Designing a minibinder against an IPExxxVDY family protein

The binder covered a helix rich in aromatic side chains, and the more polar loop after it, on an IPExxxVDY family protein from Flavobacteriaceae. All structures and changes in binding described here came from computation, not experiment.

Target sequence: MQIHSLTLDDFSSSNYSLIGIHSTVEDYRLAYFLNLHLQLNLKRSKLDIDLKRKGIDAFFSLYEFTHNTTENSWYLISNYHKNKVVGNNLSLFSESQTVTYLLPERKKVDYFLKLEGDFNSVIINQTIEKINKISQVITSYSIDTNKLKSKESLIF

Starting binder, 70 residues: MSAREEAERAYERAKSIIIKALGEEGFEELLEQFGLPPEIAEKPPEELSQDDLEWLAEMLMEMFRRYRAQ

In silico complex, binder last:
């Protein structure tokens, strides 16, 4: 049956670039700075990226923007989820806070910026340079997605 | 007036401008669209640092401009 919905290839994100961002600011603040410095309009997605790991549900914030004319897409993704603060009784039996990572092989990265569409290396390097000028960003750099073990967490 | 007091007034003015233009429901919609937790907007200014007040004021006005441009 041929349907007018997207095919499986349309859901593939094999042609994307990934930038790691080290920053201690909150996700909404980073999205604001990226909008200003990169001239984007990132908005909070109604749906977080969710996954279940070791019996714990984890939710990672997602901001998204798709350029109307080029259809290039930008996604700001949190790499960590602090489990909700448990009551004092639970903190006495286990650590009060645990951290779940979207990509555990990149624990030091605070946020990912995923770029889908027609982005060449010049544009990626210029993007990194602009991000690095944001005073609230410690550093940013390109991540080789072919070497990630958990890259299916970046398909949503 | 101290720098902190200026920041508090700027923050409250930004909220007032947006609420006058959009109403309370429109303000909540704007916060949701740009991912600002409503708990932060509901905090008394005394519980926010001066830096936070300054950033919130600027960020709210930029979010408002973008919201209107849609």
């Amino acid at each position: 049956m041929q349907i007018h919905s997207l095919t499986l290839d349309d859901f593939s994100s094999s042609n994307y670039s990934l930038i790691g961002i080290h920053s201690t600011v909150e996700d909404y603040r980073l999205a604001y700075f990226l909008n200003l410095h990169l001239q984007l309009n990132l908005k909070r997605s109604k749906l977080d990226i969710d996954l279940k790991r070791k019996g714990i549900d984890a939710f990672f914030s997602l901001y998204e923007f798709t350029h109307n004319t080029t259809e290039n897409s930008w996604y700001l993704i949190s790499n960590y989820h602090k489990n909700k603060v448990v009551g004092n009784n639970l903190s006495l039996f286990s650590e009060s806070q645990t951290v779940t990572y979207l990509l555990p092989e990149r624990k030091k990265v605070d946020y990912f910026l995923k770029l889908e569409g027609d982005f060449n290396s010049v544009i990626i390097n210029q993007t990194i340079e602009k991000i690095n000028k944001i005073s609230q960003v410690i550093t940013s750099y390109s991540i080789d997605t072919n070497k990630l073990k958990s890259k299916e967490s970046l398909i949503f | 007036m101290s720098a902190r007091e200026e920041a508090e007034r700027a923050y409250e003015r930004a909220k007032s401008i947006i609420i006058k233009a959009l109403g309370e429901e429109g303000f909540e919609e704007l916060l949701e669209q740009f991912g600002l937790p409503p708990e932060i907007a509901e905090k008394p200014p005394e519980e926010l640092s001066q830096d936070d007040l300054e950033w919130l004021a600027e960020m709210l006005m930029e979010m408002f401009r973008r919201y209107r441009a849609q």

At the start, the binder's fourth helix lay against the target helix. Its D52 formed a salt bridge with target R29, while its W55, M59 and E62 covered target Y28, Y32 and F33. Binder Q33 and R66 hydrogen-bonded to the target loop. Each variant was made from, and compared with, the best design so far, called the parent sequence.

F34A/W55F was a far better predicted binder. Tryptophan at binder position 55 had rested against target F33 alone, whereas phenylalanine met target Y28, R29, Y32 and F33, suggesting that the smaller ring fitted this patch better. In the binder's second helix, F34 had only grazed the target, and A34 made a backbone hydrogen bond to target Y63. Binder D51 gained a salt bridge with target R29 and binder E58 engaged target Y32, while binder I40 and Q70 lost contacts. The edits' effects could not be separated, and both entered the parent sequence.

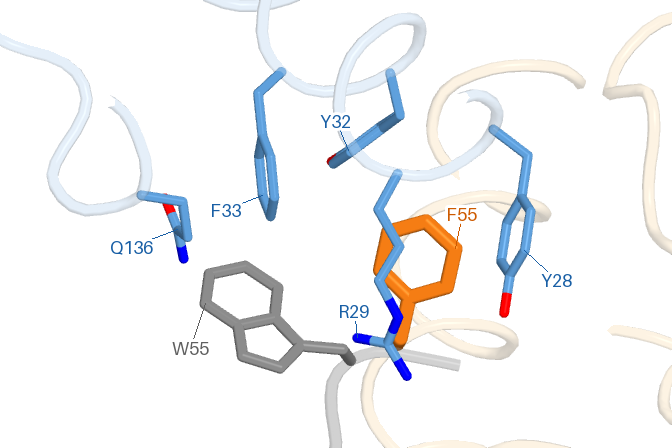
W55F among target Y28, R29, Y32 and F33, with the old side chain gray, the new one orange and target residues blue. The close-ups each come from a single predicted structure, whose polar contacts are dashed; the text follows the consensus of the predictions, so the two can differ.

With L36V/A57G, predicted affinity rose. Valine, in a binder loop, lay against target Y28 as leucine had, and position 57 in the fourth helix made no lasting contact before or after. Binder A34 lost its hydrogen bond to target Y63, so the contacts did not explain the gain. Both edits were carried forward.

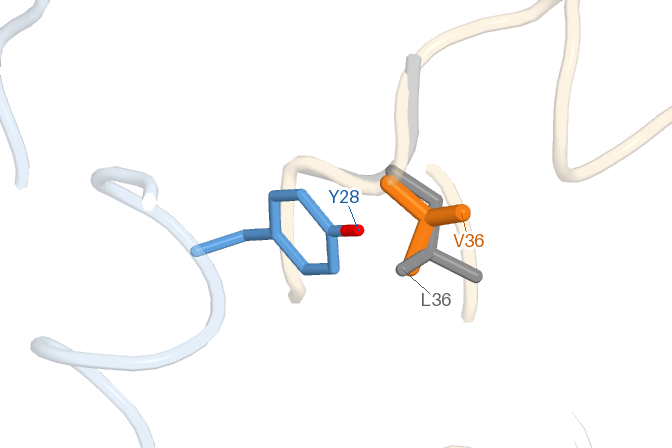
L36V beside target Y28.

A34W/P37Y ranked far lower. Tryptophan reached target Y32 from a position where alanine had made little contact, but tyrosine gave up the loop proline's packing against target Y28. Proline rings stack well on aromatic side chains and stiffen loops, and either role may have been missed.

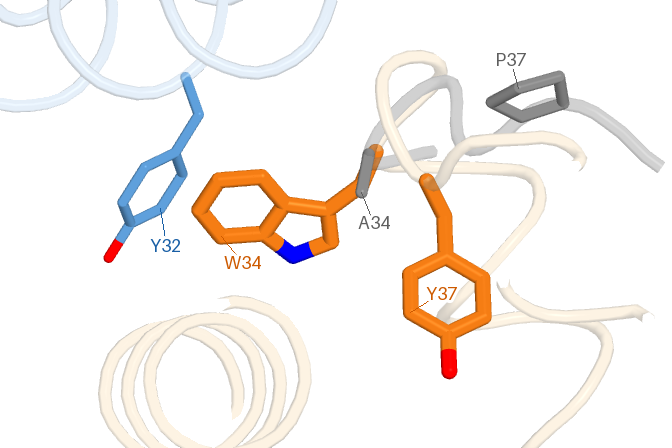
A34W/P37Y with target Y32, the old binder laid onto the new pose.

Predicted affinity fell sharply with Q33K/F55E, and the complex could not be modelled reliably. Binder Q33 had lain against target K43, where lysine would bring like charges together. Glutamate at 55 would put a charge among the target's aromatic rings, probably at a high cost in shedding water.

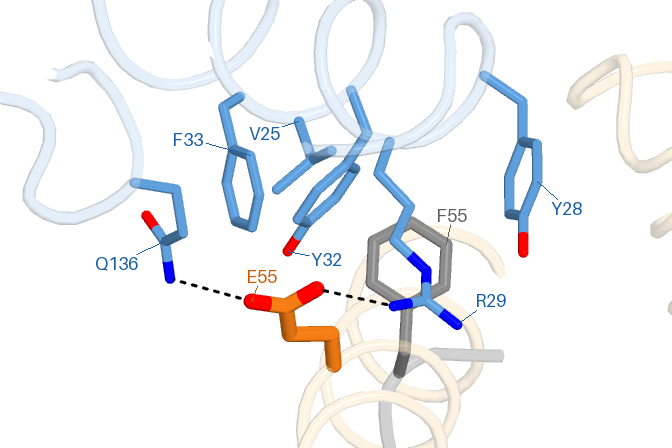
F55E among target Y28, R29, Y32 and F33.

A34V/E62M was a poorer predicted binder. Valine, like alanine, only brushed the target, and methionine kept glutamate's packing against target Y32. However, binder E58 lost its hold on that tyrosine and binder R66 lost its bond to the backbone of target L40, which may account for the decline.

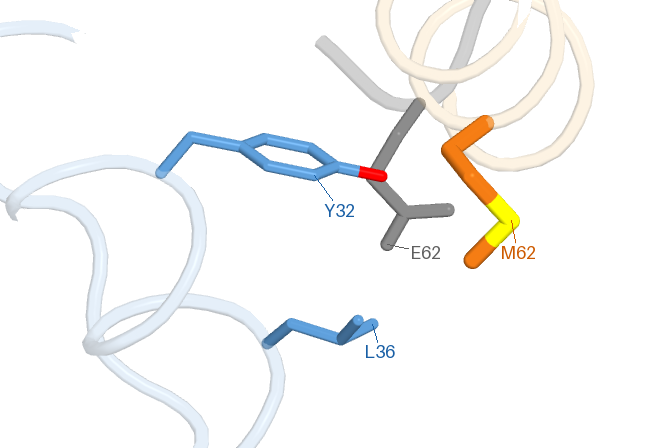
E62M beside target Y32 and L36.

Q33E/S49P left predicted affinity about unchanged. Glutamate kept glutamine's packing against target K43 and its backbone bond with target R44, and added a salt bridge to that lysine. Binder loop position 49 stayed out of contact. Exposed salt bridges often bring little, because water already satisfies both charges. The parent sequence was retained.

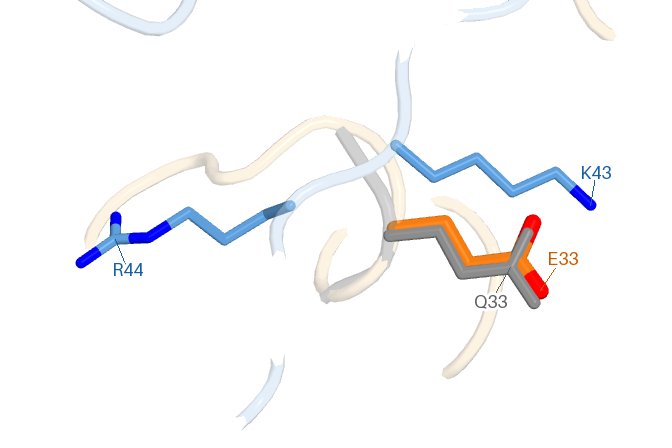
Q33E beside target K43 and R44.

F55W/M59I ranked far below the parent sequence and gave no trustworthy pose. Binder F55 had occupied the aromatic patch, with M59 a turn away against target Y32. A larger ring beside a stiffer, branched side chain may have fitted poorly there.

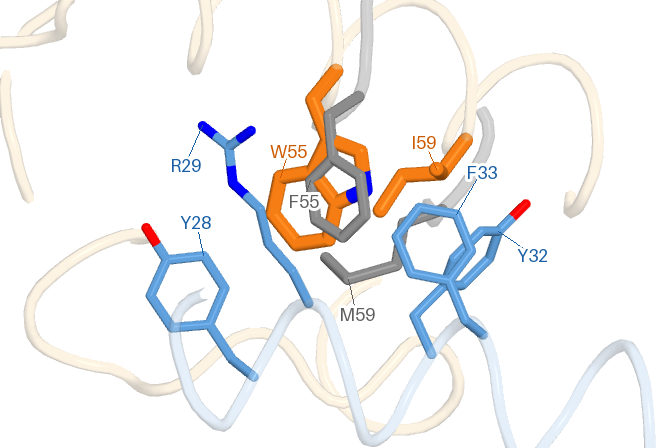
F55W/M59I facing target Y28, R29, Y32 and F33.

V36Y/E58Y was a much poorer predicted binder, and its placement was uncertain. Binder V36 had touched target Y28, and binder E58 had both packed against and hydrogen-bonded to target Y32. Bulky tyrosines might have crowded either site, and the carboxylate, a good hydrogen-bond acceptor, was gone.

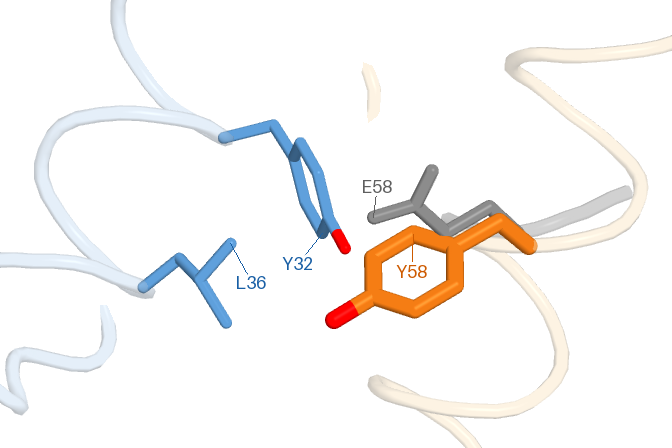
E58Y near target Y32 and L36, the variant laid onto the parent sequence's pose.

With F27M/F55W, predicted affinity fell steeply. Position 27, in the binder's second helix, had no stable target contact in either form. Tryptophan kept target Y28, R29 and Y32 but missed F33, and binder V36 and E58 lost their contacts. The larger ring may have displaced its neighbors, though F27M could also have disturbed the binder's fold.

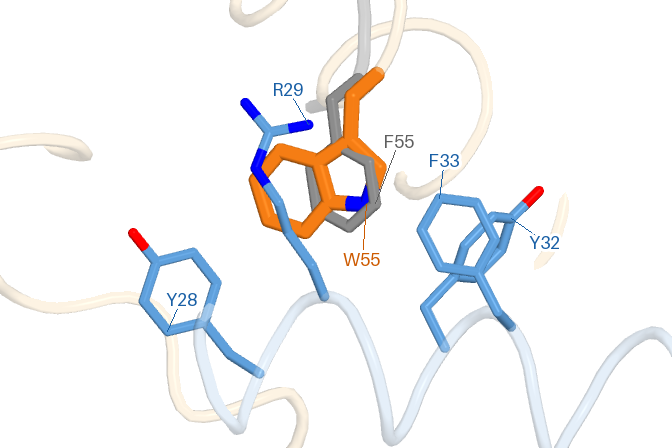
F55W among target Y28, R29, Y32 and F33.

F55M/R66H ranked much lower. Methionine remained on the target helix but lacked phenylalanine's contact with target F33. Histidine leaned on target N41 in place of arginine's hydrogen bonds to the backbone of target N35 and L40, probably being too short to make them. Binder E62 also parted from target Y32.

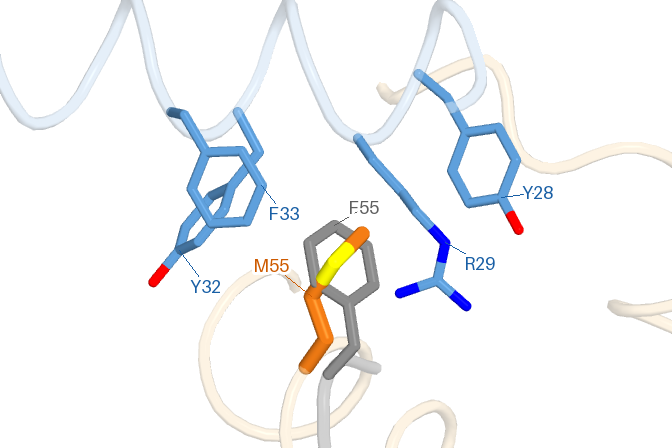
F55M facing target Y28, R29, Y32 and F33.

D52A/M59E brought a large fall in predicted affinity, with no dependable model of the complex. Alanine removed a carboxylate that had paired with target R29, and glutamate put a charge where methionine had offered target Y32 a nonpolar surface. Either could have been responsible.

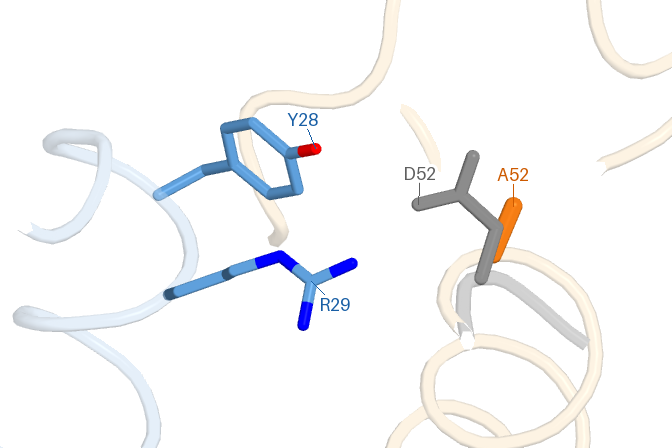
D52A near target Y28 and R29, the variant laid onto the parent sequence's pose.

D51E/M59F was a far poorer predicted binder. Phenylalanine added target Y28 to methionine's contact with target Y32, but glutamate, despite its matching charge, lost aspartate's salt bridge to target R29. Binder Q33 came off target K43 and binder E58 off target Y32, losses that apparently outweighed the extra packing.

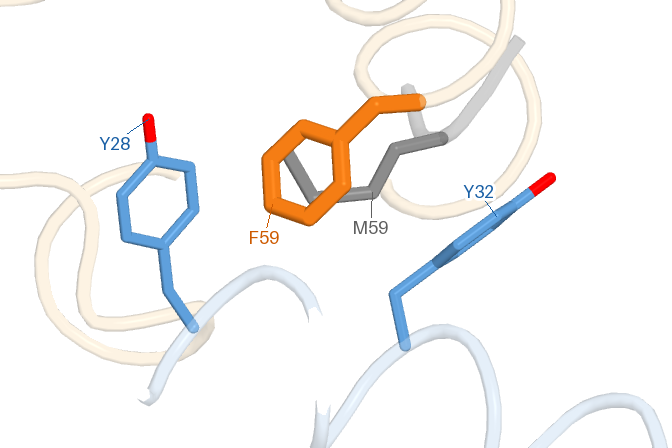
M59F beside target Y28 and Y32.

V36F/F55I ranked far lower. Phenylalanine at 36 met target Y28 as valine had, while isoleucine at 55 lost that residue and kept target R29, Y32 and F33. The binder's D51 salt bridge and its Q33 and E58 packing disappeared too. A branched aliphatic side chain seemed unable to span the patch as a flat ring had.

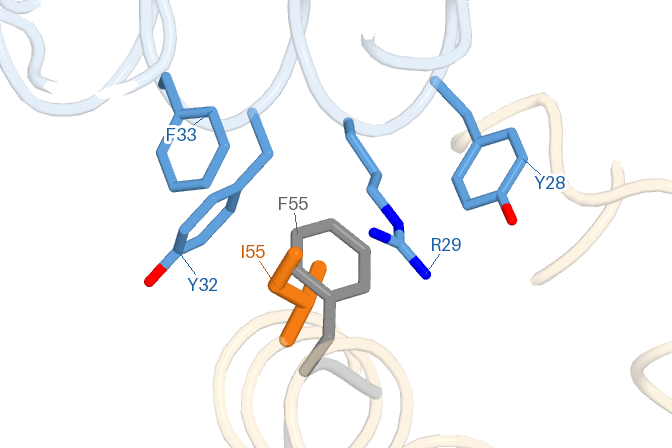
F55I among target Y28, R29, Y32 and F33.

Predicted affinity fell with A34Y/D51E. Unlike alanine, tyrosine packed against target N41 and K43 and hydrogen-bonded to the asparagine, and binder M59 gained target Y28. Yet binder E51 again failed to pair with target R29, hinting that side-chain length mattered there, and binder E58 let go of target Y32.

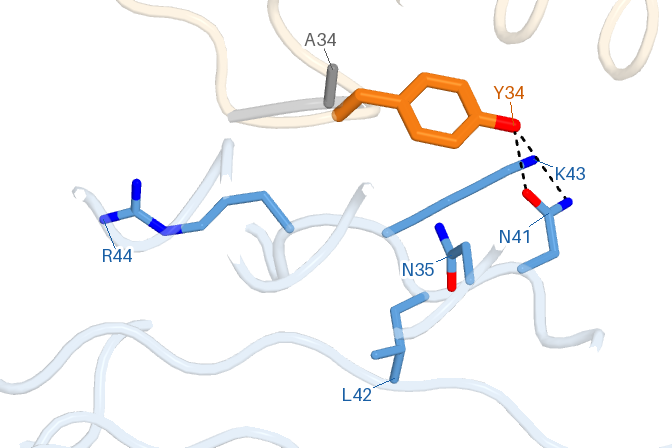
A34Y near target N35, N41, L42, K43 and R44.

A34D/P37Y was a much poorer predicted binder and could not be placed with confidence. Aspartate introduced a charge where alanine had skimmed the target, and tyrosine replaced the proline that had rested on target Y28. Both variants carrying P37Y fared badly, which cast suspicion on that edit without isolating it.

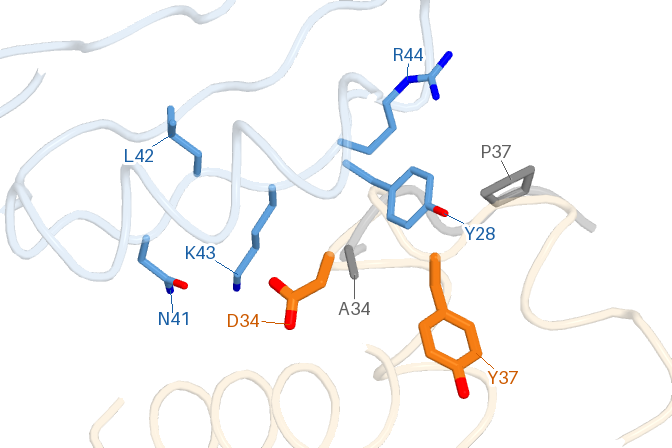
A34D/P37Y near target Y28, N41, K43 and R44, the variant laid onto the parent sequence's pose.

With F55W/R66A, predicted affinity fell greatly. Tryptophan held target Y28 and R29 but lost Y32 and F33. Alanine scarcely reached target N41 and could not supply arginine's hydrogen bonds to the target backbone. Binder V36, E58 and E62 also lost packing, suggesting a broadly loosened interface.

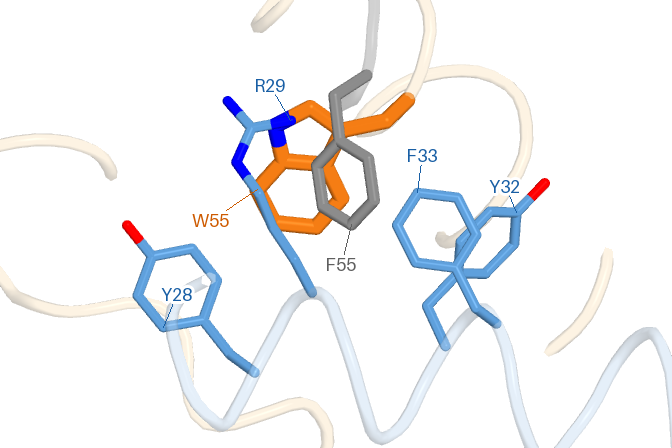
F55W beside target Y28, R29, Y32 and F33.

The best design overall carried F34A/L36V/W55F/A57G. It ranked far higher than the start, and its interface was predicted with confidence.

Final binder: MSAREEAERAYERAKSIIIKALGEEGFEELLEQAGVPPEIAEKPPEELSQDDLEFLGEMLMEMFRRYRAQ

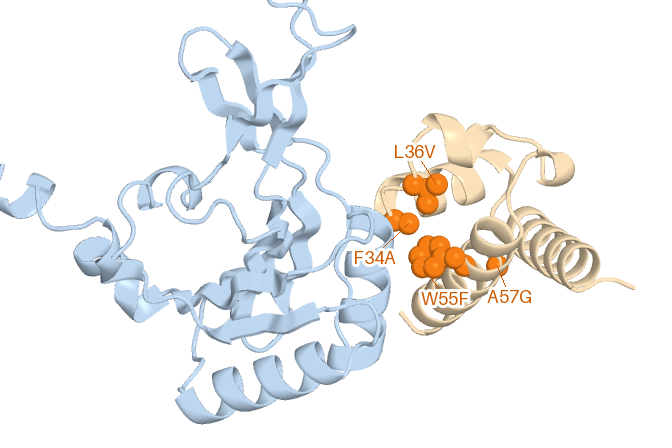
The final complex, with the target pale blue, the binder pale orange and side chains that differ from the start as orange spheres.

Because edits came in pairs, the lessons for single positions remained inferences. The predictions favored phenylalanine at binder position 55, spanning target Y28, R29, Y32 and F33. Along the same binder helix, they favored aspartates at 51 and 52 to pair with target R29, the long, flexible E58, M59 and E62 around target Y32, and arginine at 66 to reach the backbone of target N35 and L40. Elsewhere on the binder they favored a small residue at 34, compact V36 and P37 against target Y28, and glutamine or glutamate at 33 beside target K43 and R44. They argued against larger, aliphatic or charged side chains at 55, against giving up P37 or R66, and against bulk that adds a local contact at the expense of those on target R29 and Y32.